Biochemist: The target is a bacterial polymerase nucleotidyl transferase domain-containing protein.

Target sequence: MALSKDEVIRIANAFLETIRDKQNVRQAYLFGSFAKGTAKPYGDVDLAIVLASSDSSEESPFDESFRIFHEAQEYNSLLEVVCFRQEEFDQDGGAIVKKIKQEGIRLI

Starting binder: DERVEEVRRSFEKAIRELIEEAPDRRAALEALVILFLRFLRFIRKQLKLELPDEEDEDAYRKEVDEAEDEIVGIYKRERKKVLRQ

Predicted complex (target, then binder):
């Protein structure tokens, strides 16, 4: 049985709560097929996370993005996270940023 | 290329950190396979989102292909190391 949009939102919110104390999450959106209502059974849950800019960290932005992707997969294998720095998301970014802003369901 | 080197460095770092915590060889091999598959999915998605101008799509695809080949090569070498332990 396919997950409902409400179940997907609950899963995404639950994951976000597990990382919010350790990460400065500024915004989060559900996007992709579930946000558009075109989801297939067992399709990926696309979650965009906008992180505050940080200039003082042991992790590169790339390493941070992968760590969060990995943690999401460990939490629920359906969660497919993409991360953005705040400045990337605020600028007139690529097509995907525009799509998230236009079609995404804002969770944070 | 700077991007391919970043991918190599990041994957090698992830291998050291995640597999170093493995309690035995079997767990190390399982962690390596999971990490490899997840890292491939990650780079396909993350690098696509960081695309330059749409007109450079062929160059982008070449870079993604090169990064994936690098990750496959690293995976094969690291798997061999774990099997020898």
């Amino acid at each position: 049985m396919a997950l409902s949009k409400d179940e997907v939102i609950r899963i995404a919110n639950a994951f976000l709560e597990t990382i919010r104390d350790k990460q400065n999450v500024r915004q989060a959106y559900l996007f992709g097929s579930f946000a558009k209502g075109t989801a297939k059974p067992y399709g990926d849950v696309d979650l965009a996370i906008v992180l505050a800019s940080s200039d003082s960290s042991e992790e590169s932005p790339f390493d941070e993005s992968f760590r969060i992707f990995h943690e999401a997969q460990e939490y629920n294998s359906l969660l497919e996270v993409v991360c953005f720095r705040q400045e990337e998301f605020d600028q007139d970014g690529g097509a995907i940023v525009k799509k998230i802003k236009q079609e995404g369901i804002r969770l944070i | 290329d700077e991007r391919v080197e970043e991918v190599r460095r990041s994957f090698e770092k992830a291998i050291r950190e995640l597999i170093e915590e493995a309690p035995d060889r079997r767990a190390a091999l399982e962690a390596l396979v999971i990490l490899f598959l997840r890292f491939l999915r990650f780079i396909r998605k993350q690098l696509k989102l960081e695309l330059p101008d749409e007109e450079d799509e062929d160059a982008y695809r070449k870079e993604v292909d090169e990064a994936e080949d690098e990750i496959v090569g690293i995976y094969k070498r690291e798997r061999k190391k774990v099997l020898r332990q």

Structural biologist: The structures are models, so every effect on binding is a prediction rather than a measurement.

Biochemist: The first variant has leucine in place of Phe42 and methionine in place of Leu49. On the target, the phenylalanine touches Phe62, Ser65, Phe66 and Phe69, and the leucine Val82 and Ile96. Is it a poorer binder than our template, the starting design?

Structural biologist: Yes, a far poorer one by prediction, with no reliable docking. Leucine may underfill that aromatic cluster, though either substitution could be responsible.

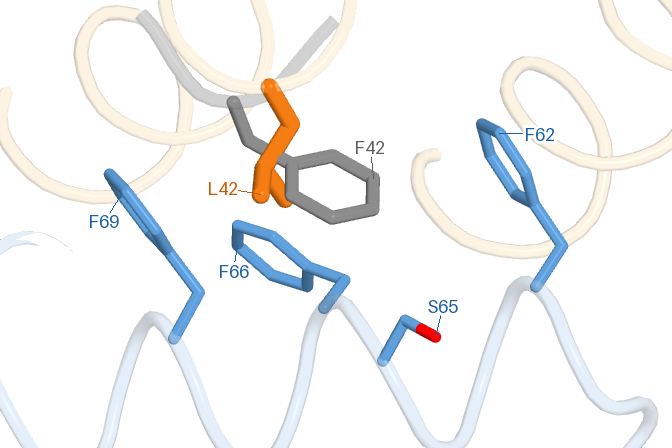
Leucine in place of Phe42, overlaid on the earlier pose beside target Phe62, Ser65, Phe66 and Phe69, with old side chains gray, new ones orange and target residues blue. Throughout, dashed lines are the polar contacts of just the one model drawn; the discussion ignores those that don't recur across predictions.

Biochemist: The binder's Phe39 rests against the target's Phe66. Would you say methionine there pushes affinity up or down?

Structural biologist: Down, in the model. Methionine still reaches Phe66, but a flexible chain probably fits it less well than a ring.

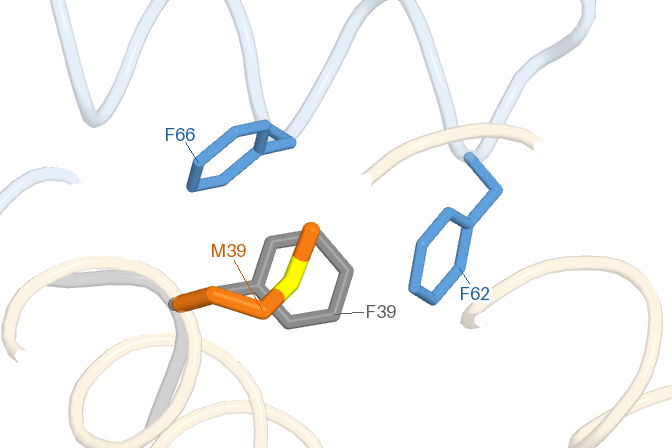
Methionine in place of Phe39, with target Phe62 and Phe66.

Biochemist: Describe the change with alanine in place of Leu18, which touches the target's His70, and glutamate in place of Asp65, which has no lasting target contact.

Structural biologist: Predicted affinity holds steady, and the template stays. Neither new residue engages the target, but the binder's Leu35 now meets His70, perhaps compensating.

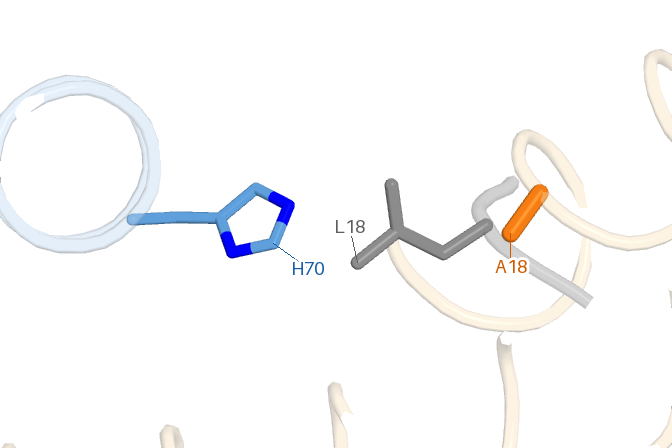
Alanine in place of Leu18, with target His70.

Biochemist: Tell me whether phenylalanine in place of Ala14, which contacts the target's Phe66, leaves binding better or worse.

Structural biologist: Far better, as computed, and this becomes the template. The ring lies against the target's Asp63, Phe66 and Arg67, probably covering surface that alanine leaves open. The binder's Lys13 also gains salt bridges to target Glu59 and Asp63, though it approaches the like-charged Arg67.

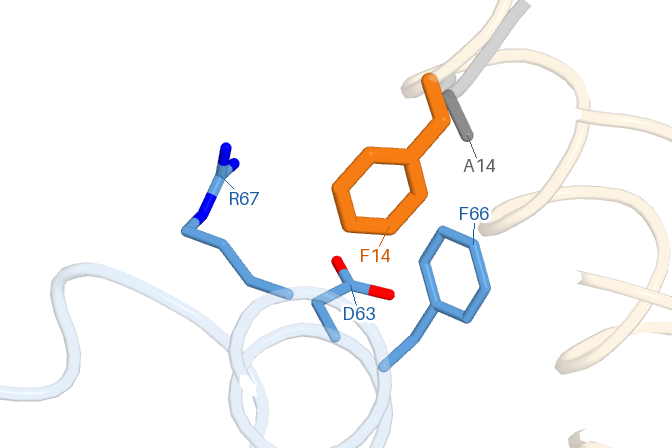
Phenylalanine in place of Ala14, with target Asp63, Phe66 and Arg67.

Biochemist: Suppose the template acquires tyrosine in place of Phe42, in the target's aromatic cluster. Which way would binding move?

Structural biologist: Downward, most likely. Tyrosine keeps the same partners, and the binder's Val7 now touches target Phe62, so contacts don't explain the drop. Burying a hydroxyl may be costly.

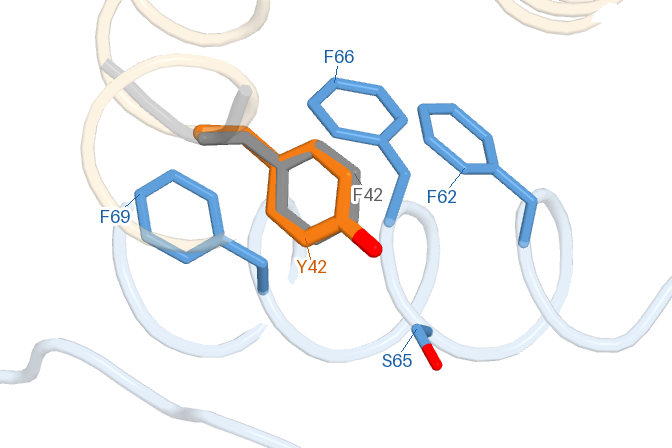
Tyrosine in place of Phe42, with target Phe62, Ser65, Phe66 and Phe69.

Biochemist: With glutamine in place of Phe14, the ring against target Asp63, Phe66 and Arg67, is the variant a poorer binder?

Structural biologist: Yes, it is predicted to be poorer. Glutamine keeps only Phe66, and the binder's Lys13 loses its salt bridges. Despite added packing elsewhere, a flexible polar chain seems a weak replacement for a broad ring.

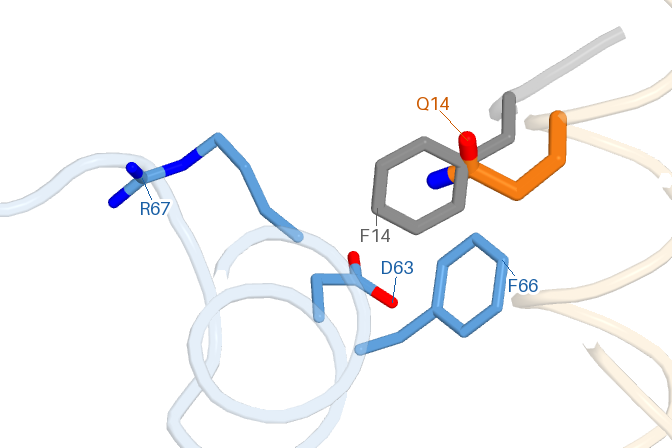
Glutamine in place of Phe14, with target Asp63, Phe66 and Arg67.

Biochemist: I'd welcome your opinion on valine in place of Glu6, which leans on the target's Phe62, plus alanine in place of Phe42 in the cluster. Up or down?

Structural biologist: Far down, by prediction, with no dependable pose. Alanine presumably leaves a hole among the target's rings, although valine may contribute.

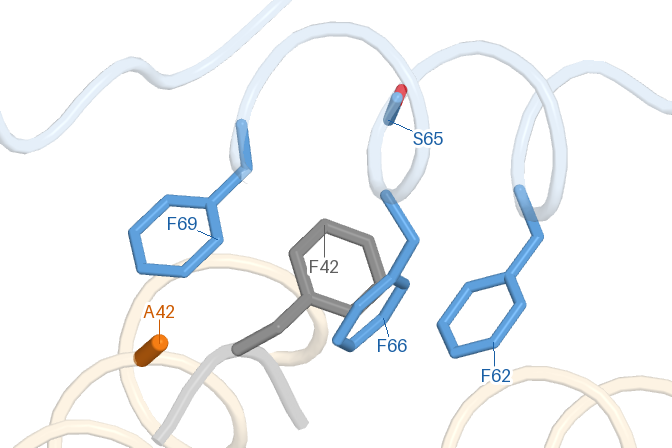
Alanine in place of Phe42, with target Phe62, Ser65, Phe66 and Phe69.

Biochemist: The binder's Arg38 hydrogen-bonds to target His70, touches Gln73 and forms a salt bridge with Glu74, while its Leu49 contacts target Val82 and Ile96. Describe the effect of histidine in place of Arg38 with asparagine in place of Leu49.

Structural biologist: Predicted affinity rises, and both enter the template. Histidine gives up the salt bridge but keeps the hydrogen bond and packs against Phe66, His70 and Gln73. Asparagine retains only Ile96, and the binder's Ile43 gains target Phe62. A compact polar ring may suit the edge of the aromatic patch, but neither substitution can be credited alone.

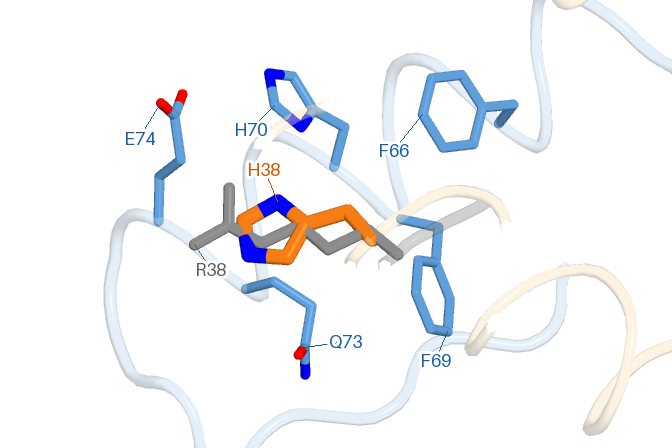
Histidine in place of Arg38, with target Phe66, Phe69, His70, Gln73 and Glu74.

Biochemist: The binder's Lys45 pairs with target Asp46 and Glu80 and touches Val82, while its loop residue Asp53 grazes target Ala95. Is binding better or worse with valine in place of Lys45 and leucine in place of Asp53?

Structural biologist: Much worse in the prediction, which finds no convincing complex. Valine has neither the reach nor the charge for those salt bridges, making it a plausible culprit.

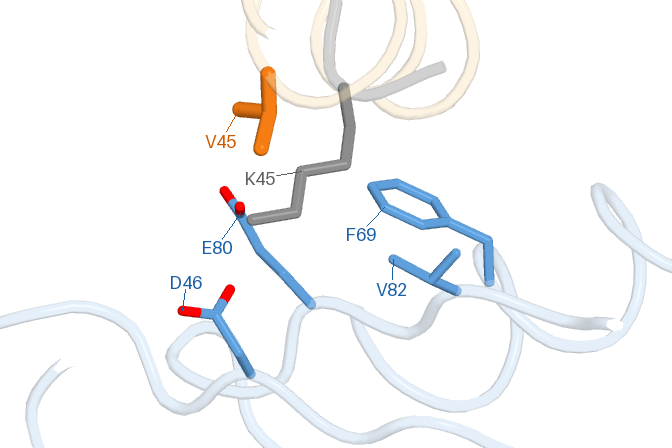
Valine in place of Lys45, overlaid on the earlier pose beside target Asp46, Phe69, Glu80 and Val82.

Biochemist: If the template acquires only leucine in place of Asp53, beside the target's Ala95, where does binding go?

Structural biologist: Downward, most likely, though the complex holds. Leucine also just brushes Ala95, and small shifts elsewhere offer no clear explanation. The milder loss suggests that valine contributes to the previous result.

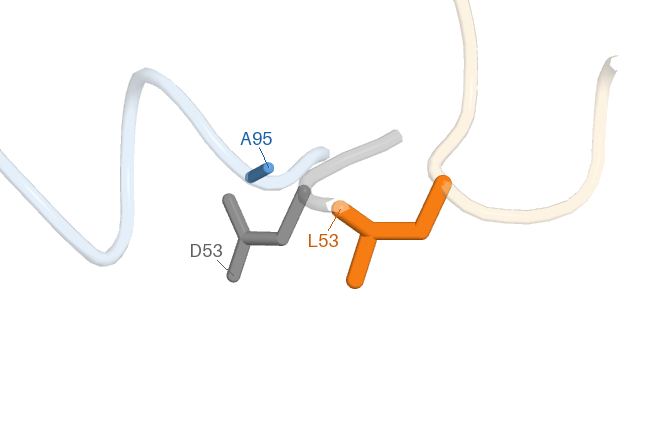
Leucine in place of Asp53 near target Ala95, with the old binder overlaid on the new pose.

Biochemist: The binder's Leu35 rests on target Phe66, and its Arg41 touches target Phe69 and hydrogen-bonds to Gln73. Do glycine in place of Leu35 and threonine in place of Arg41 make a poorer binder?

Structural biologist: Yes, far poorer, as modelled. Glycine loses contact, threonine keeps only Phe69, and some polar contacts from the binder's first helix disappear. Shorter side chains probably cover less surface, and glycine may also loosen the second helix.

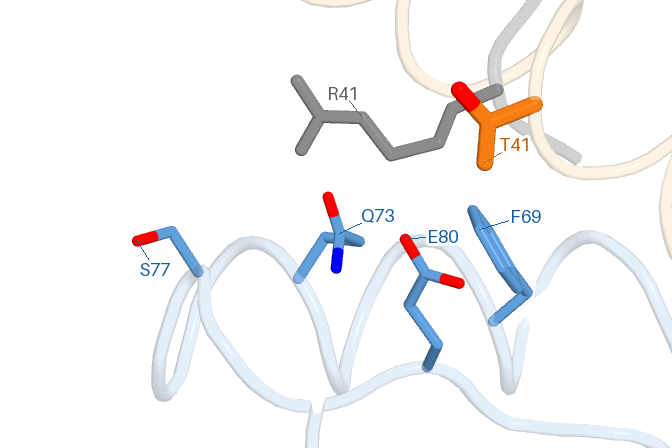
Threonine in place of Arg41, with target Phe69, Gln73, Ser77 and Glu80.

Biochemist: What is your view of methionine in place of Phe39, against the target's Phe66, with valine in place of Lys45, the partner of its Asp46 and Glu80?

Structural biologist: Computed affinity goes sharply down, and the pose is uncertain. That methionine alone leaves an earlier template docked, so suspicion again falls on losing the lysine.

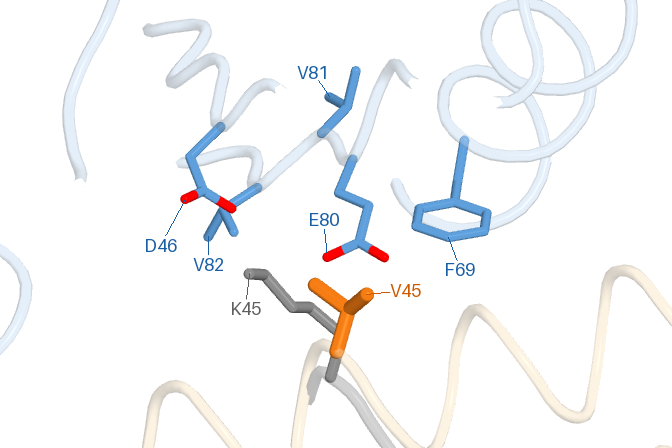
Valine in place of Lys45, with target Asp46, Phe69, Glu80, Val81 and Val82.

Biochemist: Describe the result of leucine in place of Lys13, which bridges to target Glu59 and Asp63, and tryptophan in place of Phe39, next to target Phe66.

Structural biologist: Predicted affinity falls steeply, with no trustworthy docking. Leucine cannot form salt bridges and tryptophan may be too bulky, but their effects can't be separated.

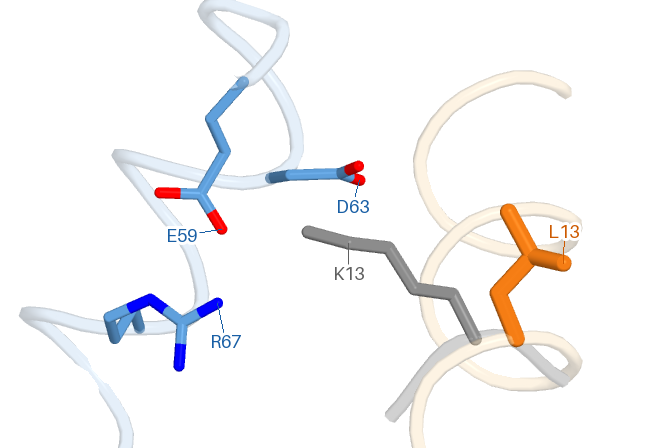
Leucine in place of Lys13, overlaid on the earlier pose beside target Glu59, Asp63 and Arg67.

Biochemist: Tell me how binding fares with glutamine in place of Phe39 and serine in place of Asn49, which touch the target's Phe66 and Ile96 respectively.

Structural biologist: Far worse, by prediction, and the binder has no settled position. A polar amide probably suits Phe66 less than phenylalanine does, while serine's share is unknown.

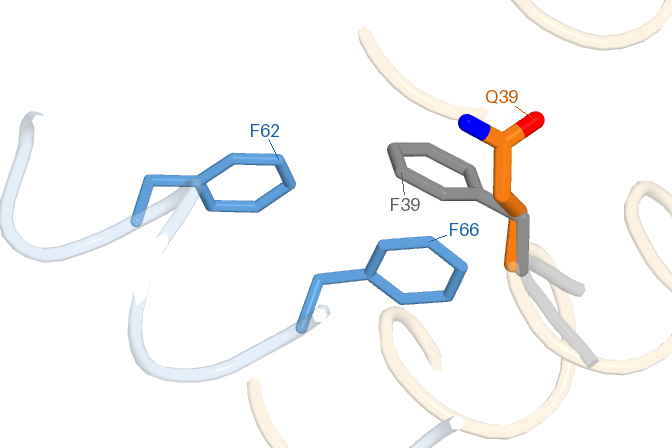
Glutamine in place of Phe39, with target Phe62 and Phe66.

Biochemist: Imagine lysine in place of Glu6 and arginine in place of Ile43, where both old residues contact the target's Phe62. Which direction does binding take?

Structural biologist: A long way downward, most likely, with no credible pose. Arginine may bring charge into a hydrophobic contact, though the charge reversal at position 6 could also matter.

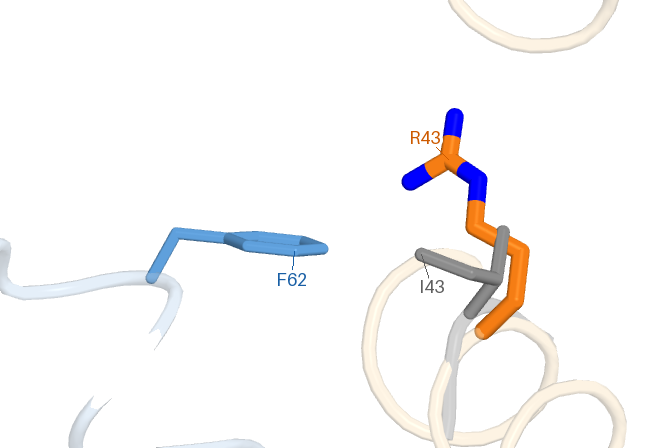
Arginine in place of Ile43, with target Phe62.

Biochemist: Take methionine in place of both Phe14, against target Asp63, Phe66 and Arg67, and Leu35, against Phe66. Is that a poorer binder?

Structural biologist: Yes, it is expected to be far poorer, and its placement is unreliable. Both positions stay hydrophobic, so shape and rigidity around Phe66 probably count too.

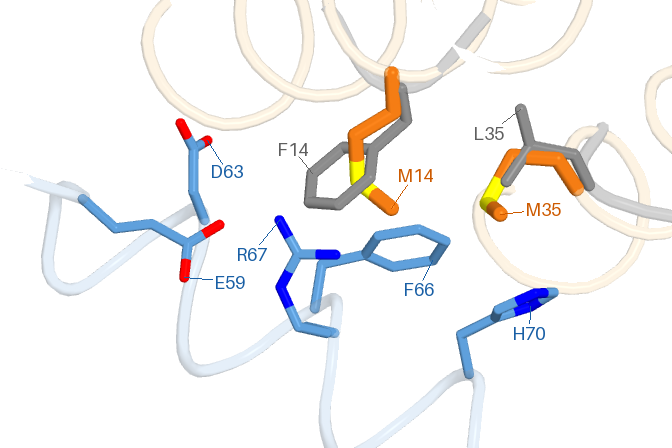
Methionine in place of Phe14 and Leu35, overlaid on the earlier pose beside target Glu59, Asp63, Phe66, Arg67 and His70.

Biochemist: Do phenylalanine in place of Glu6, on the target's Phe62, and tryptophan in place of Asn49, on its Ile96, push affinity up or down?

Structural biologist: Down, in the model. Phenylalanine keeps Phe62 and tryptophan reaches Val82 as well as Ile96, but the binder's Arg9 loses its hydrogen bond to target Ser60 and salt bridge to Asp63. That loss may outweigh the added packing.

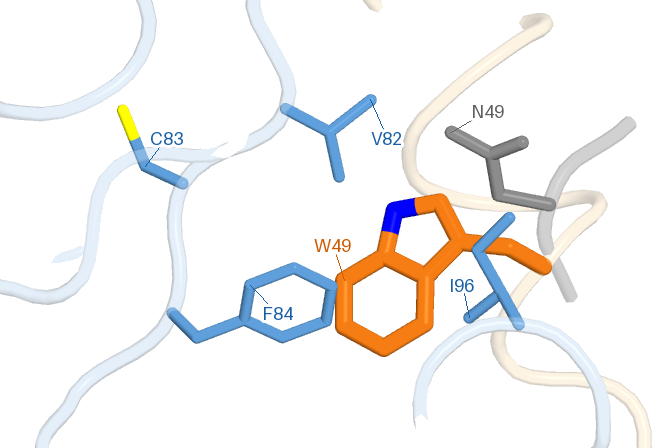
Tryptophan in place of Asn49, with target Val82, Cys83, Phe84 and Ile96.

Biochemist: Which design comes out best overall?

Structural biologist: The template carrying Phe14, His38 and Asn49, which docks confidently and is predicted to bind far better than the start.

Its sequence: DERVEEVRRSFEKFIRELIEEAPDRRAALEALVILFLHFLRFIRKQLKNELPDEEDEDAYRKEVDEAEDEIVGIYKRERKKVLRQ

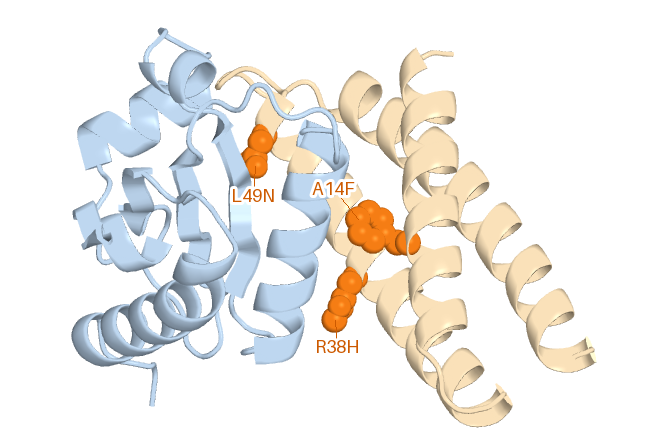
The final complex, with the target pale blue, the binder pale orange and side chains that differ from the start as orange spheres.

Biochemist: So what does this target want from a binder?

Structural biologist: The predictions favor a hydrophobic core over the target's Phe62, Phe66 and Phe69. Phenylalanine at binder positions 14, 39 and 42 has the firmest support, since a single substitution at each lowers computed affinity, and Leu35 and Ile43 pack alongside.

Around that core, they favor positive charges facing the target's acids: the binder's Arg9 and Lys13 near target Asp63, and its Lys45 near target Asp46 and Glu80. Binder Arg41 and His38 supply hydrogen bonds to target Gln73 and His70 respectively, with His38 favored only in combination with Asn49. Much of this outer evidence comes from paired substitutions.

They disfavor shrinking the core residues, making them polar or more flexible, and trading away the lysines' salt bridges. Added hydrophobic bulk at the margins, binder positions 6, 49 and 53, brings no predicted gain in these variants.